The binder covered a surface of the target, an Rdx family protein, formed by a helix, an exposed strand edge and the loop between them. Hydrophobic side chains lined this surface, with charged groups at its margins.

Target sequence: MARVEIEYCVPCGYRNRALQVAEGVLAGLETELDECRLTMGDHGVFVVRLDDEVVFDVSEDEFDVDAIVRTVRRAL

Starting minibinder, 93 residues: GKEGEFEWVPLSKEEVEAIAYAEFDGDPYVIQTIYKEDGEYYYKMRYNRDPEEIEENDIFPFDIIFRGKPITIYATARDLDLVAELLIRLLKQ

Predicted structure:
């Protein structure tokens, strides 16, 4: 039973990135996830969390949908 | 306006691919219906409540069935269209 959260800054143009990550985790991991949260943030935020733990933060790494999905998959 | 058009009258199977809705105070307040027509996906969003009753940063659950599995997608009230767009992307898989 797992929960993915994607917090994204809409004014920053991160909406499409949020969709890419959400699509990737749901299409590939739908049998392992119970919820996907798409919450608006601000100030340049783009953070992906699995069960409240940060697994990707745009302030720390380059954005890469496939890498994010692999990270989530390995942690399940 | 009409009393909320919350009826479960079946549409043509060829037109309706998915229905998602979010609840507010125990009642469905937004309904997203996704259609496929001539190989193209469309969605319509209908509100059953006055939008002024909703704060823009409220977060709402959409309970859906995707490939036989129940899943809840949460989205912020200001960007509920994102749920329909996500569902369309998933249907195109």
């Amino acid at each position: 039973m797992a929960r993915v959260e994607i917090e994204y800054c809409v004014p920053c143009g991160y909406r499409n990135r949020a969709l890419q990550v959400a699509e990737g985790v749901l299409a590939g991991l739908e049998t392992e996830l119970d919820e996907c949260r798409l919450t608006m943030g601000d100030h340049g935020v783009f953070v992906v969390r699995l069960d409240d733990e940060v697994v990707f933060d745009v302030s720390e790494d380059e954005f890469d949908v496939d890498a994010i999905v692999r990270t989530v998959r390995r942690a399940l | 306006g009409k009393e909320g058009e919350f009826e479960w009258v079946p549409l043509s199977k060829e037109e309706v691919e998915a229905i998602a809705y979010a609840e507010f105070d125990g009642d469905p307040y937004v309904i997203q219906t996704i259609y496929k027509e001539d190989g193209e996906y469309y969605y319509k969003m209908r509100y059953n409540r006055d939008p002024e009753e909703i704060e823009e940063n409220d977060i709402f659950p959409f309970d859906i069935i995707f490939r036989g599995k129940p899943i809840t997608i949460y989205a912020t009230a200001r960007d509920l269209d994102l749920v329909a767009e996500l569902l369309i992307r998933l249907l195109k898989q």

The binder's fifth strand paired with the target backbone at Asp34, Cys36 and Leu38, while its helix lay across target Leu19, Ala22, Glu23 and Leu26. All structures and binding effects described here came from computational prediction, not laboratory testing. Each candidate carried substitutions in the binder and was compared with its parent, the best design up to that point.

## Candidate 1

Against the parent, Tyr74 to Gly with Leu90 to Trp was predicted to lose heavily on binding. Tyr74, in the pairing strand, had rested against target Glu35 and Arg37, and Leu90, in the helix, against target Glu23, Leu26 and Ala27. No reliable complex emerged. Glycine may have loosened the strand, or tryptophan crowded the helix contact.

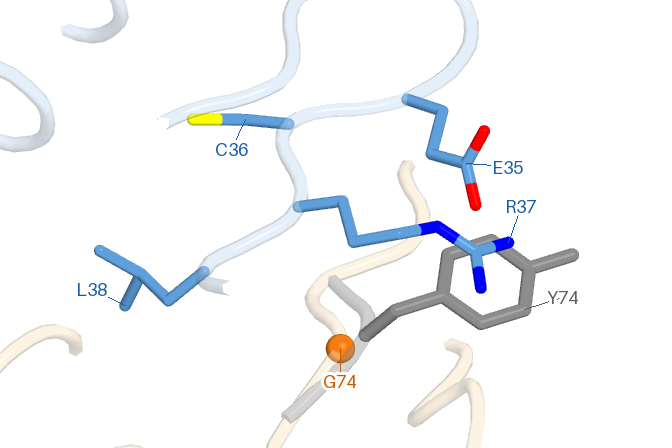
Tyr74 to Gly beside target Glu35, Cys36, Arg37 and Leu38, with the old side chain gray, the new one orange and target residues blue. These views use one predicted model apiece and draw its polar contacts as dashes; the description keeps to bonds found in a majority of the models.

## Candidate 2

Under Phe66 to Leu and Arg67 to Gln, predicted binding was far worse. Phe66, in the fourth strand, had leaned on target Glu30, with which Arg67 in the following loop formed a salt bridge. The candidate could not be placed with confidence, but neutral glutamine could not have kept that charge pair, a plausible cost.

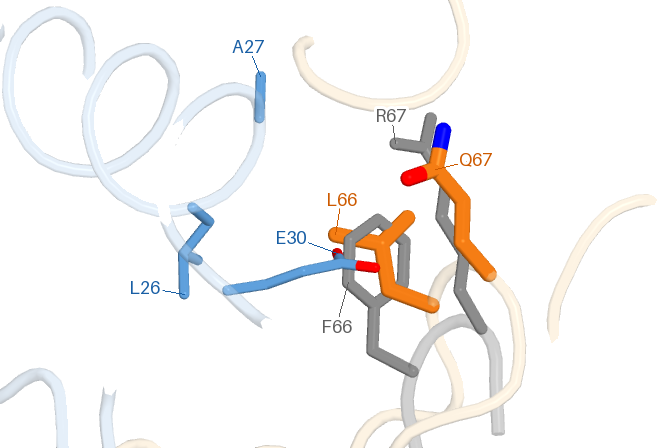
Phe66 to Leu and Arg67 to Gln near target Leu26, Ala27 and Glu30.

## Candidate 3

The candidate carrying Pro61 to Ile and Phe66 to Tyr was predicted to bind far less strongly than the parent. Both positions lay in the fourth strand, where Pro61 had no steady target contact and tyrosine added only a hydroxyl to the ring beside target Glu30. The binding mode became uncertain, which the earlier contacts did not explain.

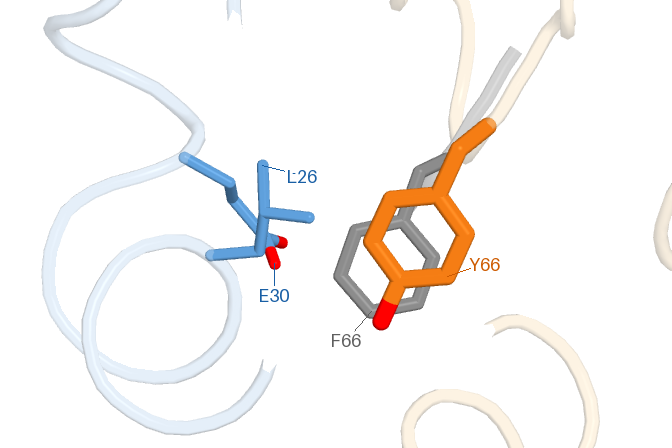
Phe66 to Tyr near target Leu26 and Glu30.

## Candidate 4

Ile71 to Met together with Arg89 to Glu was computed to be strongly destabilizing for binding. Ile71, in the pairing strand, had touched target Leu26. Arg89, in the helix, had covered target Leu19, hydrogen-bonded to Asn16 and formed a salt bridge with Glu23. No dependable arrangement was found, possibly because the new glutamate repelled target Glu23.

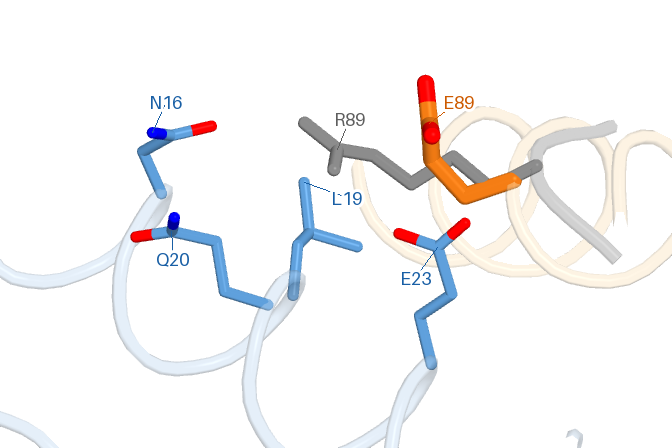
Arg89 to Glu, laid onto the parent's pose, with target Asn16, Leu19, Gln20 and Glu23.

## Candidate 5

The binder was altered by Ile71 to Tyr and Leu90 to Lys, and its predicted grip was greatly loosened. Both original residues had met target Leu26. No trustworthy complex was obtained, and a bulky ring or a charged amine may have suited that hydrophobic spot poorly.

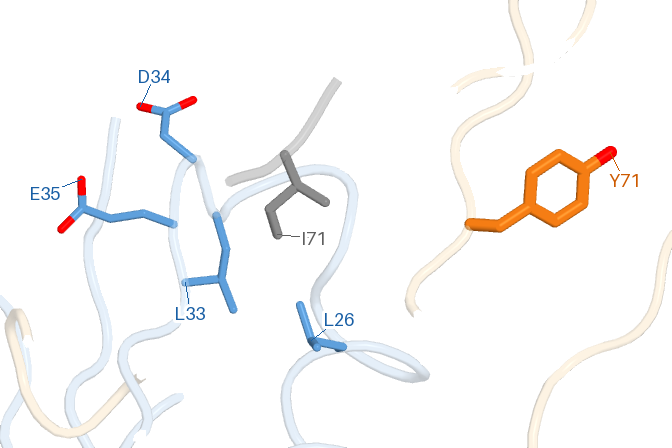
Ile71 to Tyr, laid onto the parent's pose, with target Leu26, Leu33, Asp34 and Glu35.

## Candidate 6

Leu82 to Phe with Leu86 to Phe was predicted to lose to the parent by a wide margin. These helix leucines had occupied the middle of the interface, Leu82 among target Tyr8, Arg15, Leu19 and Leu38, and Leu86 against target Ala22, Glu23 and Leu26. The binder's position became unreliable, suggesting too little room for one or both rings.

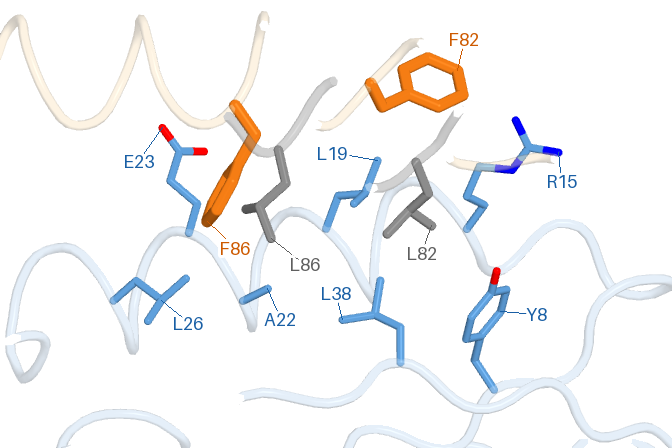
Leu82 to Phe and Leu86 to Phe with target Tyr8, Arg15, Leu19, Ala22, Glu23, Leu26 and Leu38.

## Candidate 7

With Arg78 to Phe and Arg89 to Lys, modelled binding was much worse, and no credible complex formed. Arg78, in the loop before the helix, had lain against target Met40. Lysine kept the charge at position 89 but lacked arginine's broad hydrogen-bonding group, which had reached target Asn16 and Glu23. Either substitution could have been responsible.

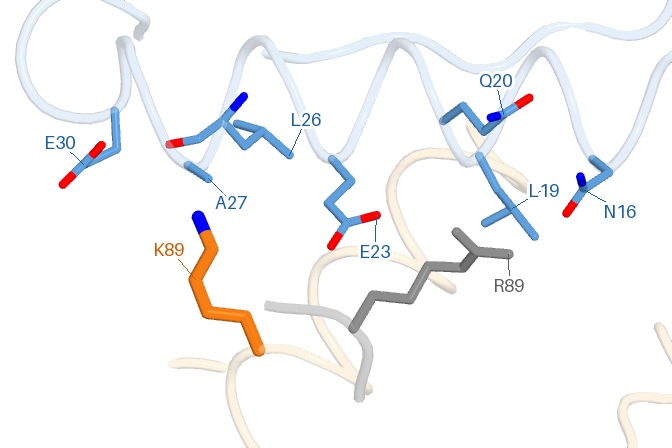
Arg89 to Lys, laid onto the parent's pose, with target Asn16, Leu19, Gln20, Glu23, Leu26, Ala27 and Glu30.

## Candidate 8

The candidate carrying Gln32 to Ile and Tyr42 to Arg was predicted to bind more strongly than the parent. These positions, in the second and third strands, had no steady target contact before or after, so contacts did not explain the gain. An effect on the binder's own fold was possible, as isoleucine favors strands. This candidate became the parent.

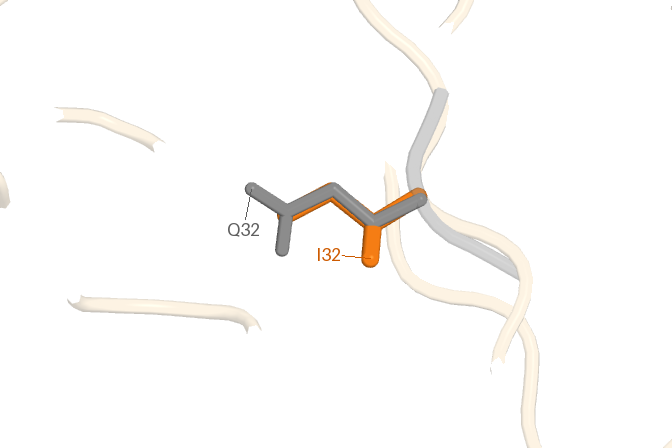
Gln32 to Ile, with no target residue close enough to be drawn.

## Candidate 9

Phe66 to Tyr together with Thr76 to Pro was computed to be roughly neutral for binding. Tyrosine kept the contact with target Glu30, which cast suspicion on Pro61 to Ile in candidate 3. At the end of the pairing strand, proline gave up threonine's hydrogen bond to the target Met40 backbone but nestled against both Leu38 and Met40, perhaps an even exchange. The parent was retained.

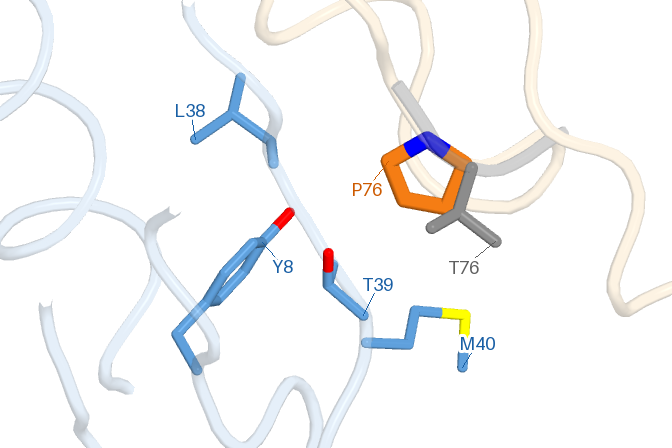
Thr76 to Pro with target Tyr8, Leu38, Thr39 and Met40.

## Candidate 10

Arg67 to Gly and Glu85 to Val were introduced, and the predicted grip loosened. Glycine only grazed target Glu30, losing arginine's salt bridge there and its hydrogen bond to the target Ala27 backbone. In the helix, valine still touched target Leu19 but lost the salt bridge to Arg15. Binder Asp81 paired with that arginine instead, evidently without making up for the losses.

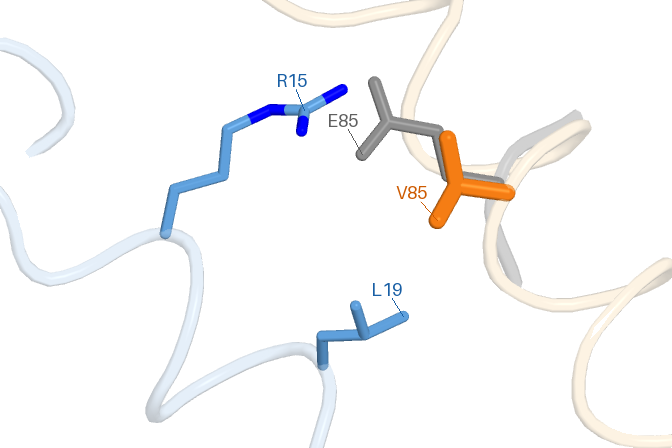
Glu85 to Val with target Arg15 and Leu19.

## Candidate 11

Against the parent, Tyr74 to Arg with Ala75 to Val was predicted to lose on binding. Arginine preserved the strand pairing and added a salt bridge to target Glu35, while valine made fuller contact with target Leu38. These added contacts did not explain the decline, although the new positive charge also lay beside target Arg37.

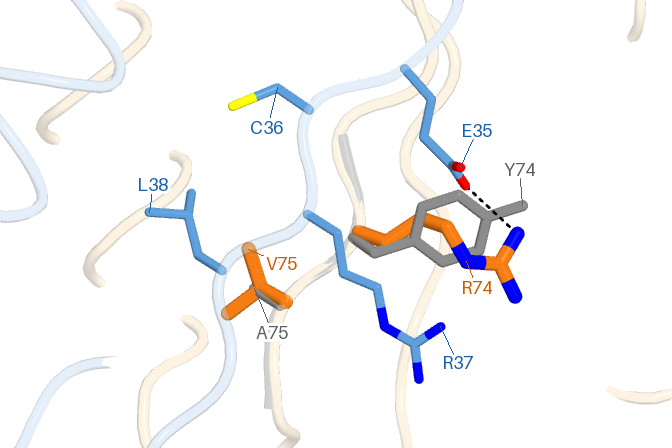
Tyr74 to Arg and Ala75 to Val with target Glu35, Cys36, Arg37 and Leu38.

## Candidate 12

Under Lys69 to Arg and Glu85 to Lys, predicted binding was far worse. Lys69, at the start of the pairing strand, had hydrogen-bonded to the target backbone at Glu30 and Leu33 and formed a salt bridge with Asp34. No reliable placement resulted. Arginine may have fitted that loop poorly, or Lys85 may have repelled target Arg15, which glutamate had attracted.

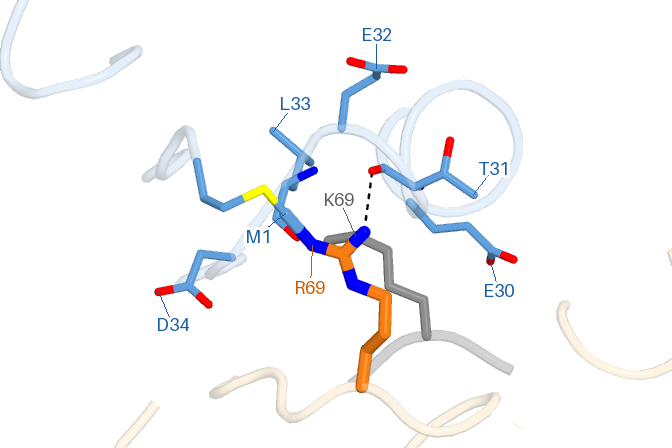
Lys69 to Arg with target Met1, Glu30, Thr31, Glu32, Leu33 and Asp34.

## Candidate 13

The candidate carrying Leu82 to Tyr and Arg89 to Gly was predicted to bind far less strongly, with no well-defined complex. Tyrosine may have overfilled the space between target Leu19 and Leu38. Glycine removed the side chain that had paired with target Glu23 and could also have weakened the binder's helix.

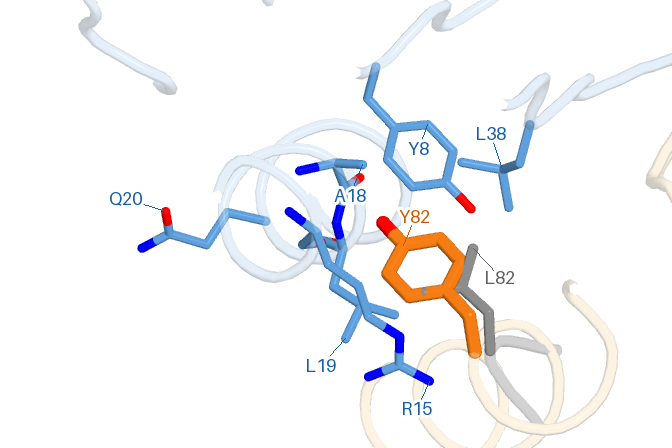
Leu82 to Tyr, laid onto the parent's pose, with target Tyr8, Arg15, Ala18, Leu19, Gln20 and Leu38.

## Candidate 14

Ile71 to Leu together with Tyr74 to Ala was computed to be about neutral for binding. Leucine still met target Leu26 and also reached Glu35. Alanine lost the contact with target Glu35 but still touched Arg37 and kept the backbone hydrogen bonds to Cys36 and Leu38. The ring therefore seemed dispensable in this combination. The parent was retained.

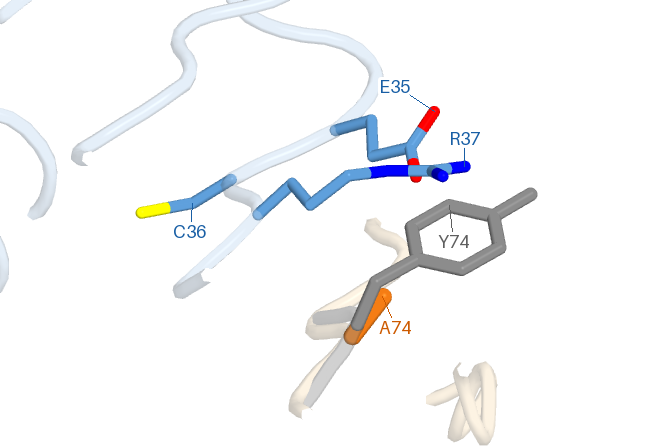
Tyr74 to Ala with target Glu35, Cys36 and Arg37.

## Candidate 15

The binder was altered by Arg67 to Asn and Leu82 to Glu, and its modelled grip was loosened. Asparagine lost the salt bridge to target Glu30. Glutamate left target Leu19 and Leu38, instead hydrogen-bonding to Tyr8, pairing with Arg15 and touching Val10 and Met40. The binder shifted, and its Thr72 lost backbone pairing with target Asp34. The new polar contacts apparently did not replace those given up.

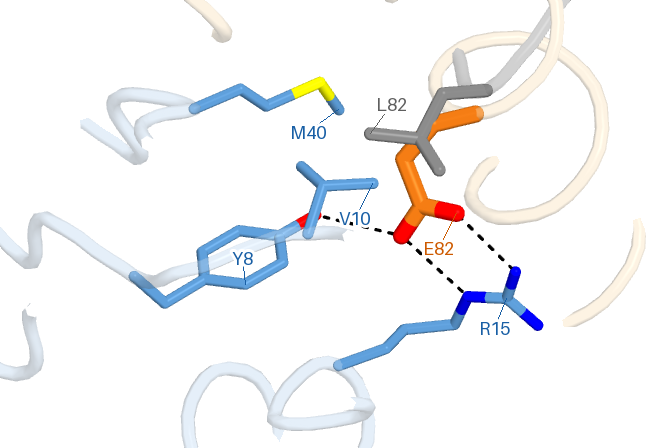
Leu82 to Glu, with the old binder laid onto the new pose, beside target Tyr8, Val10, Arg15 and Met40.

## Candidate 16

Against the parent, Pro51 to Glu with Thr76 to Pro was predicted to win on binding. Loop position 51 had no steady target contact in either form. Pro76 again traded a hydrogen bond for hydrophobic contact with target Leu38 and Met40. Nearby, binder Arg78 reached target Val10 and binder Asp79 hydrogen-bonded to target Tyr8, although binder Glu85 lost its salt bridge to target Arg15. Because Pro76 had only tied when combined with Tyr66, neither substitution could be credited alone. Both were kept.

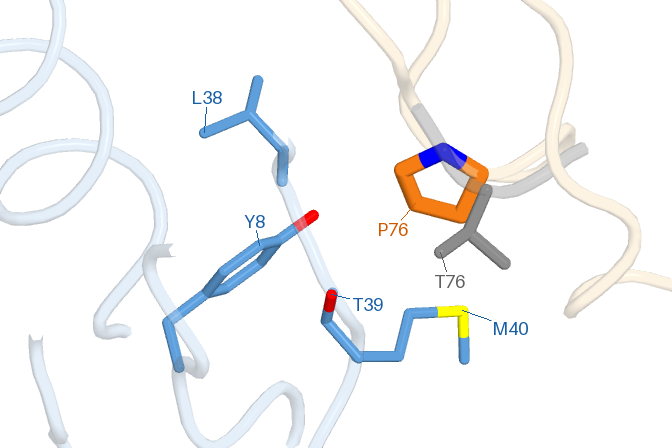
Thr76 to Pro with target Tyr8, Leu38, Thr39 and Met40.

## Final design and target preferences

Candidate 16 was the best design overall, carrying Gln32 to Ile, Tyr42 to Arg, Pro51 to Glu and Thr76 to Pro. It was predicted to bind far better than the starting design, with a confidently modelled interface.

Final sequence: GKEGEFEWVPLSKEEVEAIAYAEFDGDPYVIITIYKEDGEYRYKMRYNRDEEEIEENDIFPFDIIFRGKPITIYAPARDLDLVAELLIRLLKQ

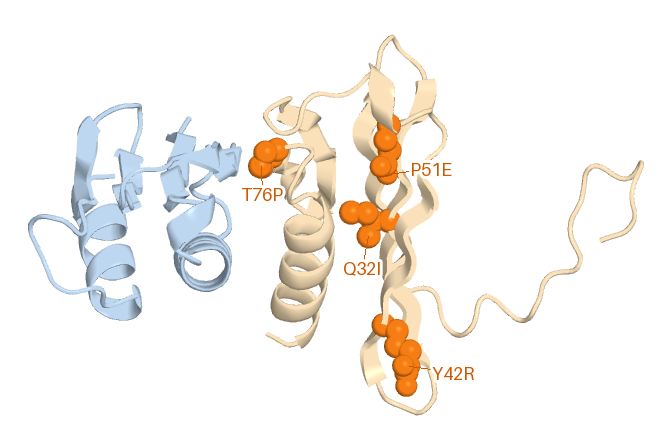
The final complex, with the target pale blue, the binder pale orange and side chains differing from the start as orange spheres.

The predictions favored a binder whose strand paired, through positions 72 and 74, with the backbone of target Asp34, Cys36 and Leu38. Tyrosine or alanine served at 74, and proline suited position 76 beside target Leu38 and Met40. They also favored aliphatic side chains over the hydrophobic center: leucine at 82, 86 and 90, and isoleucine or leucine at 71. At the margins, they favored complementary charges, with Arg67 facing target Glu30, Arg89 facing target Glu23, and Asp79 and Asp81 facing target Arg15.

Substitutions came in pairs, so individual effects remained inferences. With that caveat, the predictions argued against aromatic or charged residues at 82 and 90, an aromatic ring at 71 or 86, replacement of Arg67 or Arg89, and lysine at 85, opposite target Arg15.